The target was a putative nucleotidyltransferase from the TACK group.

Target sequence: MALGDLLRGDGFLVAYLFGSYARGIQTINSDIDIAILLRDIPEEMLDYYLDLISELSKILTREVDLIILNTAPPLLKYQVIRHGRLIHCKDEEARIKFEARTQDEYLDFSRAMERYDECFLKKILV

Starting minibinder sequence: SSEVEELISKLEYVAKNIKSMSDEELKSRVNEVLREMKKIEDQLSPFVLEPLGMIVHFYRELRKDREKMREMLEKVIELARAQ

Computed backbone of the complex, before any changes:
């Protein structure tokens, strides 16, 4: 099964490639960073996340880092739309709304970040 | 709100027991927290949502470092109470 066949399945609205693969600096051993916007949030999100990573890794024969954009934190979503490459879009209106909302959330988050210990948040993100 | 307090209670349970939880129980409890978070998402500040969302994306690492996960949960609890 190719990645494109998986992404055309029900439930995947938008997908991005990001990280080294989006910037064209990957090596043969580089992880593949994929971000996905789902139509519906699974009730067992962690199980879904771990299962999807496993499936993607088999298809791509690579270690995969996955972001589920529906529940991803504002900074991570912003990094995806800023630096990522769109590789699948089933619903253009959903994509536009998602990207606009993500920018708004990031601006709110950035304004408030001066009140938080950024060291703690950076440790979580990296 | 009572819904935010319910989320805080679930977070507190995990943080308190995290070092003695089996891997299976931890996964089940994290799924429960994520379900509650999604249900009341509009009542949560981005500073609560941010680290909760990161639990999923770093779960494979955090499961192996229970003290780090506990510290993260305690910070989330603090932020949720302050909102």
């Amino acid at each position: 099964m190719a990645l494109g066949d998986l992404l055309r399945g029900d439930g995947f609205l938008v997908a991005y490639l990001f990280g080294s693969y989006a910037r064209g600096i990957q090596t043969i051993n580089s992880d593949i960073d994929i971000a996905i916007l789902l139509r519906d949030i699974p009730e067992e999100m962690l199980d879904y996340y771990l299962d999807l990573i496993s499936e993607l890794s088999k298809i791509l024969t690579r270690e995969v880092d996955l972001i589920i954009l529906n529940t991803a934190p504002p900074l991570l979503k912003y990094q995806v739309i800023r630096h990522g490459r769109l590789i699948h879009c089933k619903d253009e209106e959903a994509r536009i709304k998602f990207e606009a909302r993500t920018q708004d959330e990031y601006l709110d988050f950035s304004r408030a970040m001066e009140r938080y210990d950024e060291c703690f948040l950076k440790k979580i993100l990296v | 709100s009572s819904e935010v307090e319910e989320l805080i209670s679930k977070l507190e349970y995990v943080a308190k027991n995290i070092k003695s939880m089996s891997d299976e129980e931890l996964k089940s409890r994290v799924n429960e927290v994520l379900r509650e978070m999604k249900k009341i998402e509009d009542q949560l500040s981005p500073f609560v949502l941010e680290p909760l969302g990161m639990i999923v994306h770093f779960y494979r690492e955090l499961r192996k470092d229970r003290e780090k996960m506990r510290e993260m949960l305690e910070k989330v609890i603090e932020l949720a109470r302050a909102q």

All structures and binding outcomes here were computed, and none was tested by experiment.

The first step made two substitutions in binder helix 3, M54P and Y59E. M54 had rested against target P73, I124 and L125, and Y59 against target L46 and L50. Predicted binding was sharply reduced, and the variant could not be placed reliably on the target. Proline may have disrupted the helix, or glutamate may have suited the two leucines poorly.

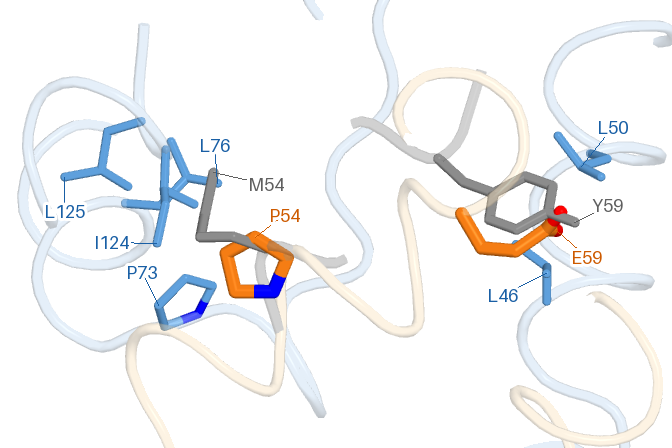
M54P and Y59E overlaid on the earlier pose near target L46, L50, P73, I124 and L125, with old side chains gray, new ones orange and target residues blue. These views use one predicted model apiece and draw its polar contacts as dashes; the description keeps to bonds found in a majority of the models.

The second step paired M54I with V56I, also in helix 3, where V56 had leaned on target Y49. Predicted binding was essentially unchanged, so the starting design remained the incumbent. I54 only grazed target P73, and I56 lightly brushed target L46, Y49 and T71. Methionine's reach to target I124 and L125 therefore seemed dispensable.

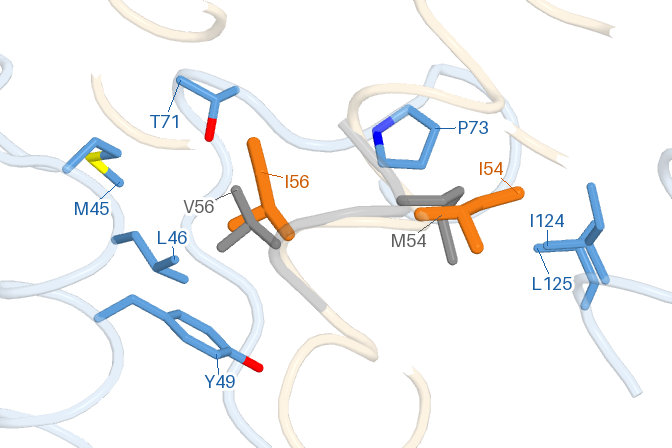
M54I and V56I beside target L46, Y49, T71, P73, I124 and L125.

Next came F47D in helix 3 and K68I in helix 4. F47 had nestled among target F109, A112, M113, Y116 and L121, while K68 had no lasting contact. The pair was predicted to impair binding. D47 kept only a faint touch on target Y116, and I68 stayed unengaged. The likelier cause was replacing an aromatic ring with a short, charged group on a hydrophobic patch.

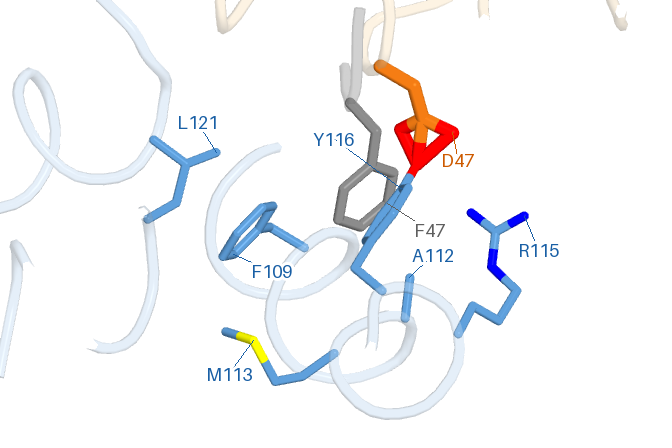
F47D among target F109, A112, M113, Y116 and L121.

G53S in helix 3 was tried with K75F in helix 4. G53 had skimmed target T71 and P73, and K75 had lain against target F120. Predicted binding stayed about level, and neither was kept. S53 hydrogen-bonded to the target T71 backbone and met P73, while F75 moved to target K123. Binder N31 lost its bond to the target M45 backbone, so gains and losses may have cancelled.

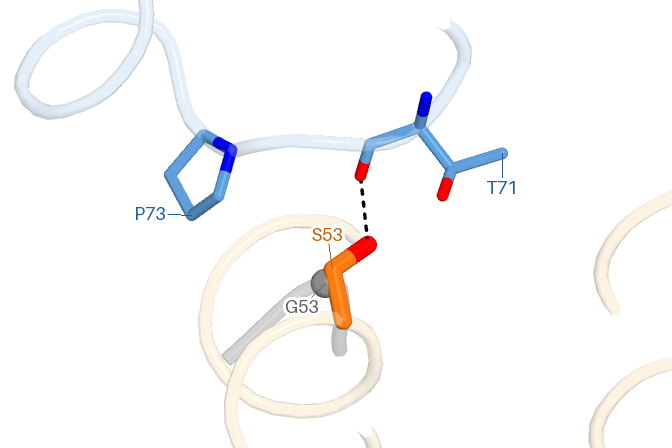
G53S next to target T71 and P73.

The fifth step combined L49K and V56I in helix 3. L49 had made no consistent contact, and V56 had touched target Y49. Predicted binding was greatly improved, and this variant became the incumbent. In a shifted pose, K49 lay along target P74 and formed a salt bridge with target E105, despite the like charge of R101 nearby. Binder L34, R35 and M37 gained contacts too. Since I56 touched only lightly and had appeared in a neutral pair before, the lysine was the more plausible contributor, though it was not tested alone.

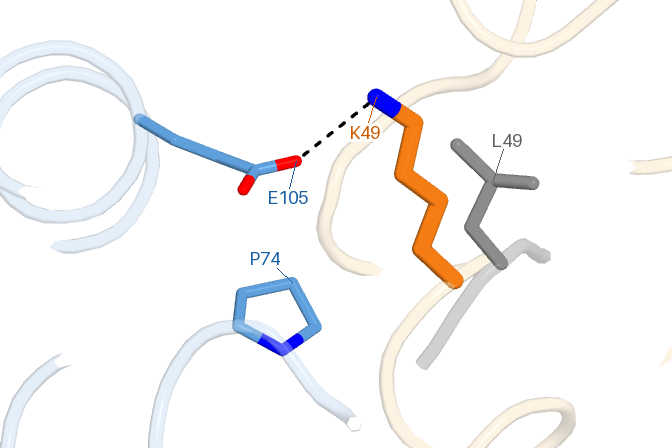
L49K with target P74 and E105.

N31T in helix 2 was then paired with the reversion I56V. N31 had hydrogen-bonded to target E44 and D47 and to the backbone of target M45 and L46, while I56 had only glancing contacts. Predicted binding fell steeply, and no dependable pose emerged. Threonine, shorter and branched, probably could not reproduce the amide's hydrogen bonds.

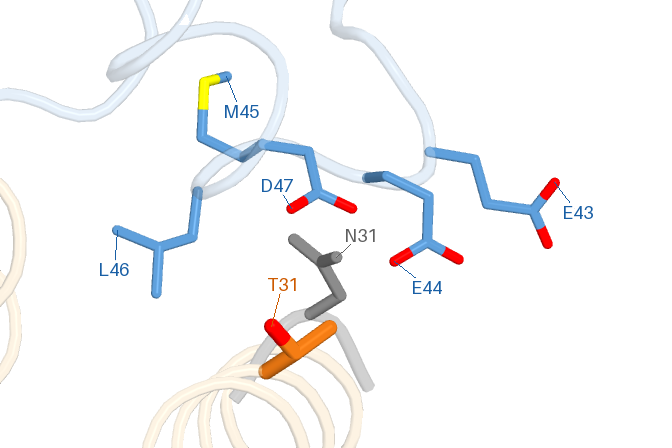
N31T beside target E43 through D47.

N31S changed the same asparagine, together with M54Q, where the incumbent's methionine touched only target P73. Predicted binding was reduced. Q54 still met P73, but S31 scarcely reached target E44 and L46, and binder L34 and H57 each lost a contact. Serine was probably too short to span the gap that asparagine had bridged.

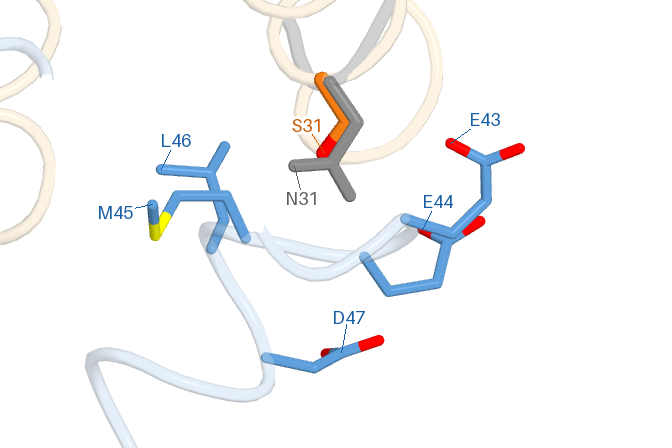
N31S facing target E44, M45, L46 and D47.

The eighth step made E50D and R60Q in helix 3. E50 had lain against target P74 and L75 and bonded to the L75 backbone, and R60 had covered target L50 and I53. Together they were predicted to impair binding severely. D50 touched target P73 and P74 without the backbone bond, and Q60 reached only target L50. Both side chains were shorter, suggesting that reach mattered even where the chemistry was similar.

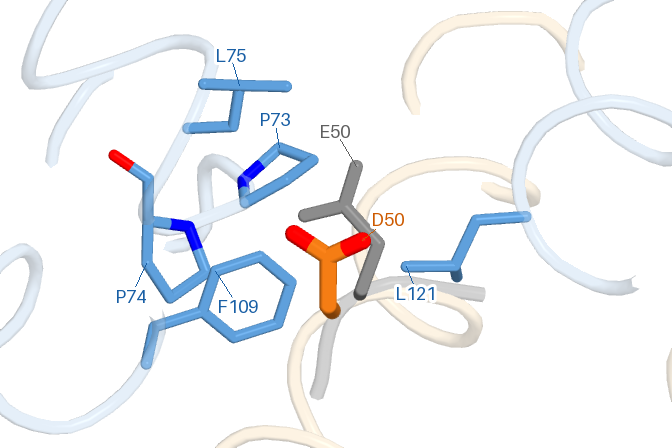
E50D near target P73, P74, L75 and F109.

L34K in helix 2 came with H57I in helix 3. L34 had sat against target M45, L46 and T71. H57 had contacted target I67 and L76 and made backbone-mediated hydrogen bonds with target Y49 and L66. Predicted binding was greatly reduced, with no trustworthy pose to inspect. A charge in a largely nonpolar site, or the loss of histidine's ring, could have been responsible.

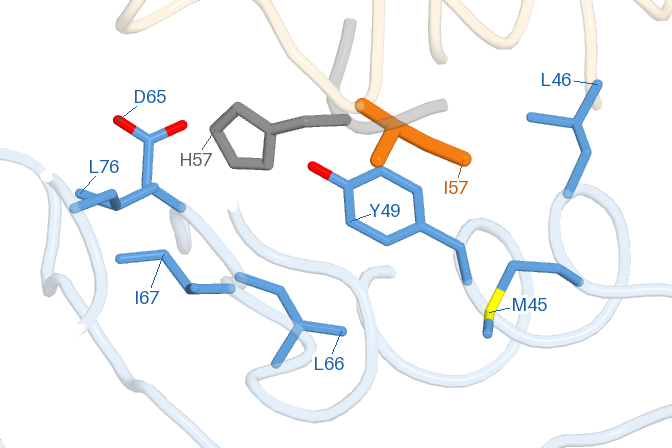
H57I among target Y49, L66, I67 and L76.

The tenth step joined K38H in helix 2 to I56V. K38 had touched target I41 and bonded to the target N70 backbone, and I56 had brushed target L46, Y49 and T71. Predicted binding was about the same, and the incumbent stayed. H38 retained the I41 contact, and V56 brushed the same residues as isoleucine. The N70 bond thus appeared optional, and the tolerance of valine pointed to N31T as the trouble in the sixth step.

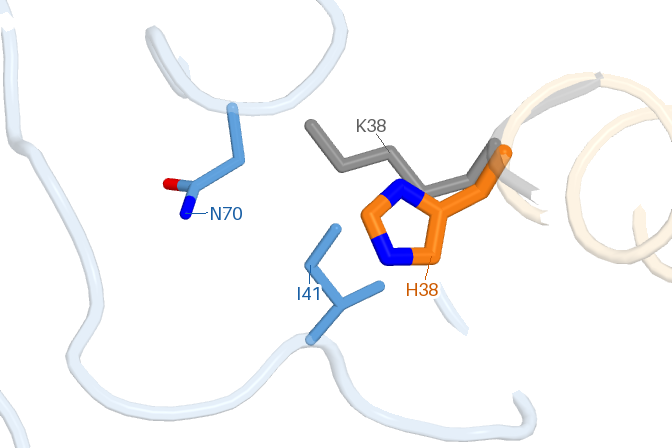
K38H beside target I41 and N70.

L34F and R60E followed, replacing the leucine that met target M45, L46 and T71 and the arginine that met target L50 and I53. The result was a large drop in predicted binding. F34 only grazed target T71, E60 kept just target L50, and binder R35, M37 and K38 all lost contacts. The bulky ring may have dislodged helix 2, although the charge reversal could also have contributed.

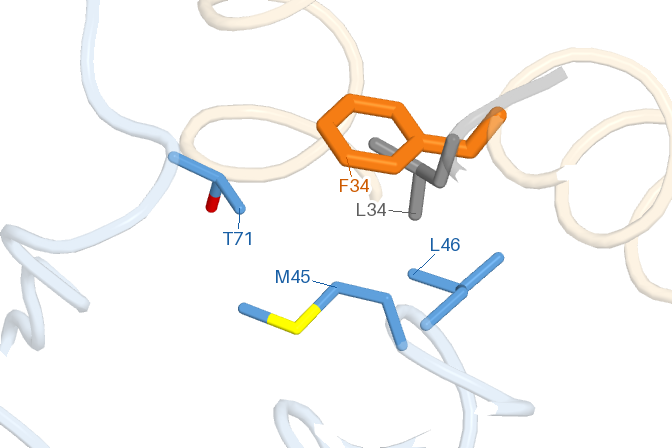
L34F with target M45, L46 and T71.

N31M and M54W put larger side chains at the asparagine bonded to target E44 through D47 and the methionine on target P73. They were predicted to impair binding heavily. The pose shifted, and W54 reached target P73, L76 and L125, but M31 kept only a nonpolar contact with target L46, and binder K27 and V30 lost their packing. The added hydrophobic contact apparently could not offset the missing hydrogen bonds.

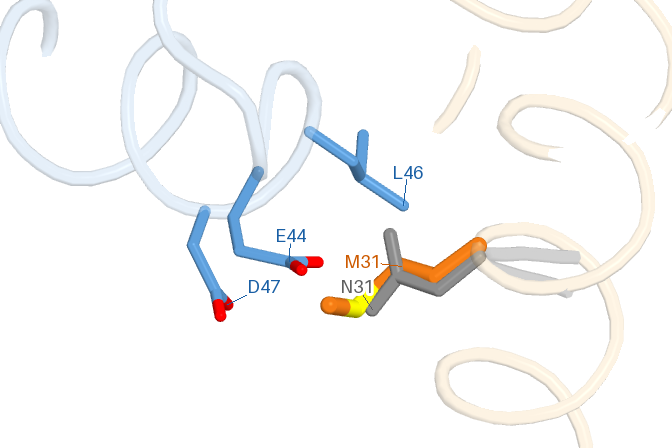
N31M near target E44, L46 and D47, with the old binder overlaid on the new pose.

N31D altered that hydrogen-bonding residue again, alongside G53A at the glycine skimming target T71 and P73. Predicted binding was strongly reduced. D31 preserved the backbone bonds but lost those to target E44 and D47, and binder R35 lost its salt bridge to E44. A53 rested on target P73. Since serine had seemed tolerable at position 53, repulsion between aspartate and the acidic target residues was the likelier explanation.

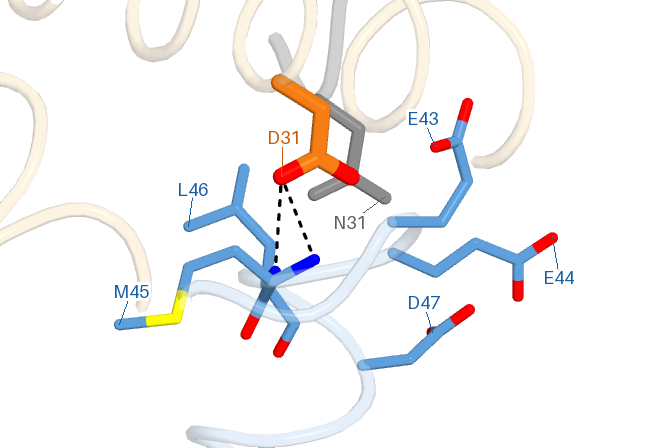
N31D facing target E43, E44, M45, L46 and D47.

K49E and R60L were made in helix 3, where K49 had engaged target P74 and E105, and R60 target L50 and I53. Predicted binding declined. E49 lost the salt bridge and barely reached target P73 and P74, while L60 touched only target L50. This fitted a preference for positive charge near target E105, though losing the I53 contact may also have mattered.

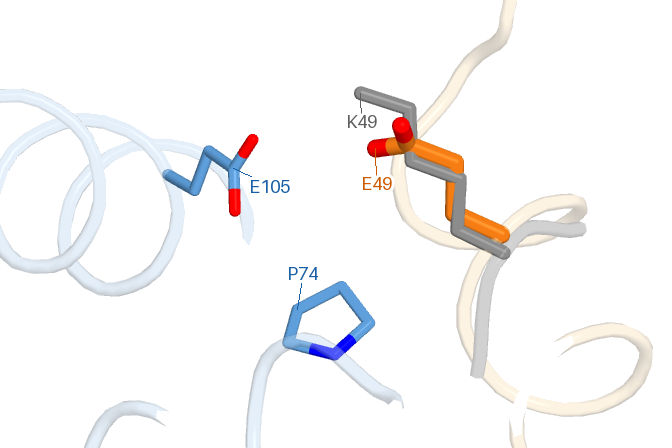
K49E with target P74 and E105.

The fifteenth step combined L34I and E50L. L34 had met target M45, L46 and T71, and E50 had bonded to the target L75 backbone. The substitutions were predicted to impair binding. I34 lost target T71. Binder L50 spread over target P73, P74, F109 and L125, but had no polar group for the backbone bond. As with E50D, that bond's loss accompanied a decline, suggesting it was worth more than broader packing.

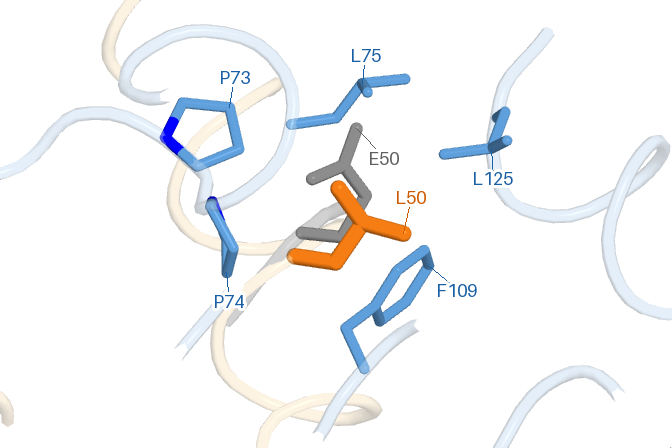
E50L among target P73, P74, L75, F109 and L125.

L34M and Y59M changed two binder residues that both pressed on target L46, from helices 2 and 3. Predicted binding was much reduced, and the pose was too uncertain for contacts to explain why. Flexible methionines may have fitted this surface less well than leucine and tyrosine.

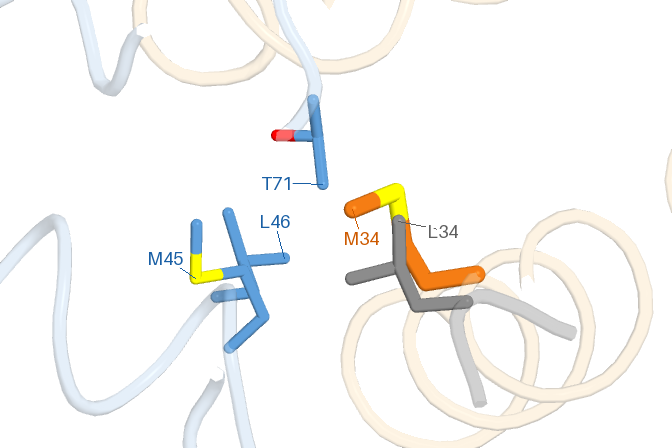
L34M beside target M45, L46 and T71.

V30M in helix 2 was paired with P46L in helix 3. V30 had touched target L46, and binder P46 had touched target F109. Predicted binding was improved, and the variant became the incumbent. M30 made only slight contact with target L46, whereas the new binder leucine reached target P74, E105, D108 and F109. Its wider coverage probably outweighed contacts lost by binder M37 and H57, though the two substitutions were not separated.

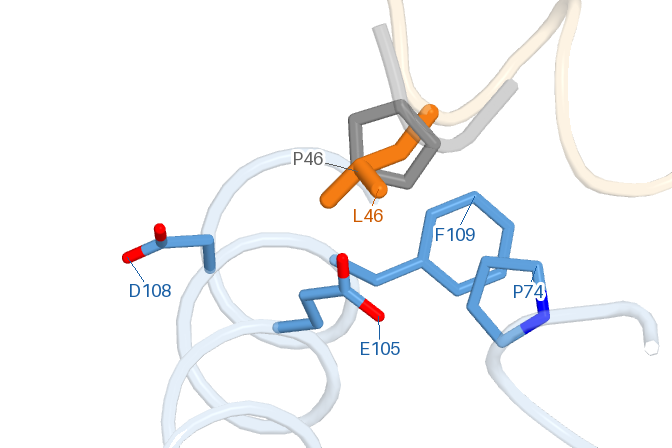
P46L near target P74, E105, D108 and F109.

The best design overall carried V30M, P46L, L49K and V56I, and its predicted binding was greatly improved over the start.

Final sequence: SSEVEELISKLEYVAKNIKSMSDEELKSRMNEVLREMKKIEDQLSLFVKEPLGMIIHFYRELRKDREKMREMLEKVIELARAQ

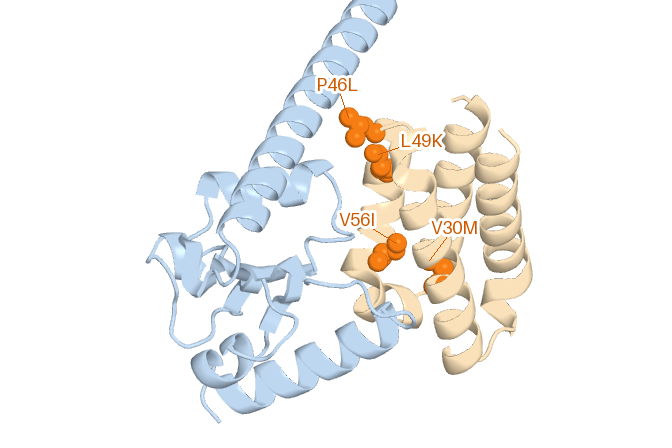
The final complex, with the target pale blue, the binder pale orange and side chains that differ from the start as orange spheres.

The predictions favored a binder that gripped this target with helices 2 and 3, although paired substitutions left each position's role an inference. On helix 2, they favored the neutral amide of N31 for bonding to target E44 through D47, flanked by positive K27 and R35, and leucine at 34 against target M45 and T71.

On helix 3, they favored leucine at 46 and phenylalanine at 47 around target F109, glutamate at 50 to reach the target L75 backbone, and H57, Y59 and a long R60 against the target's nonpolar side chains. Lysine suited position 49 beside target P74, although its salt bridge to E105 was absent from the final model. Binder positions 38, 53, 54 and 56 tolerated some modest changes. The predictions argued against replacing binder N31 or L34, shortening E50 or R60, putting proline in the middle of helix 3, and placing acidic groups against the target's hydrophobic or acidic patches.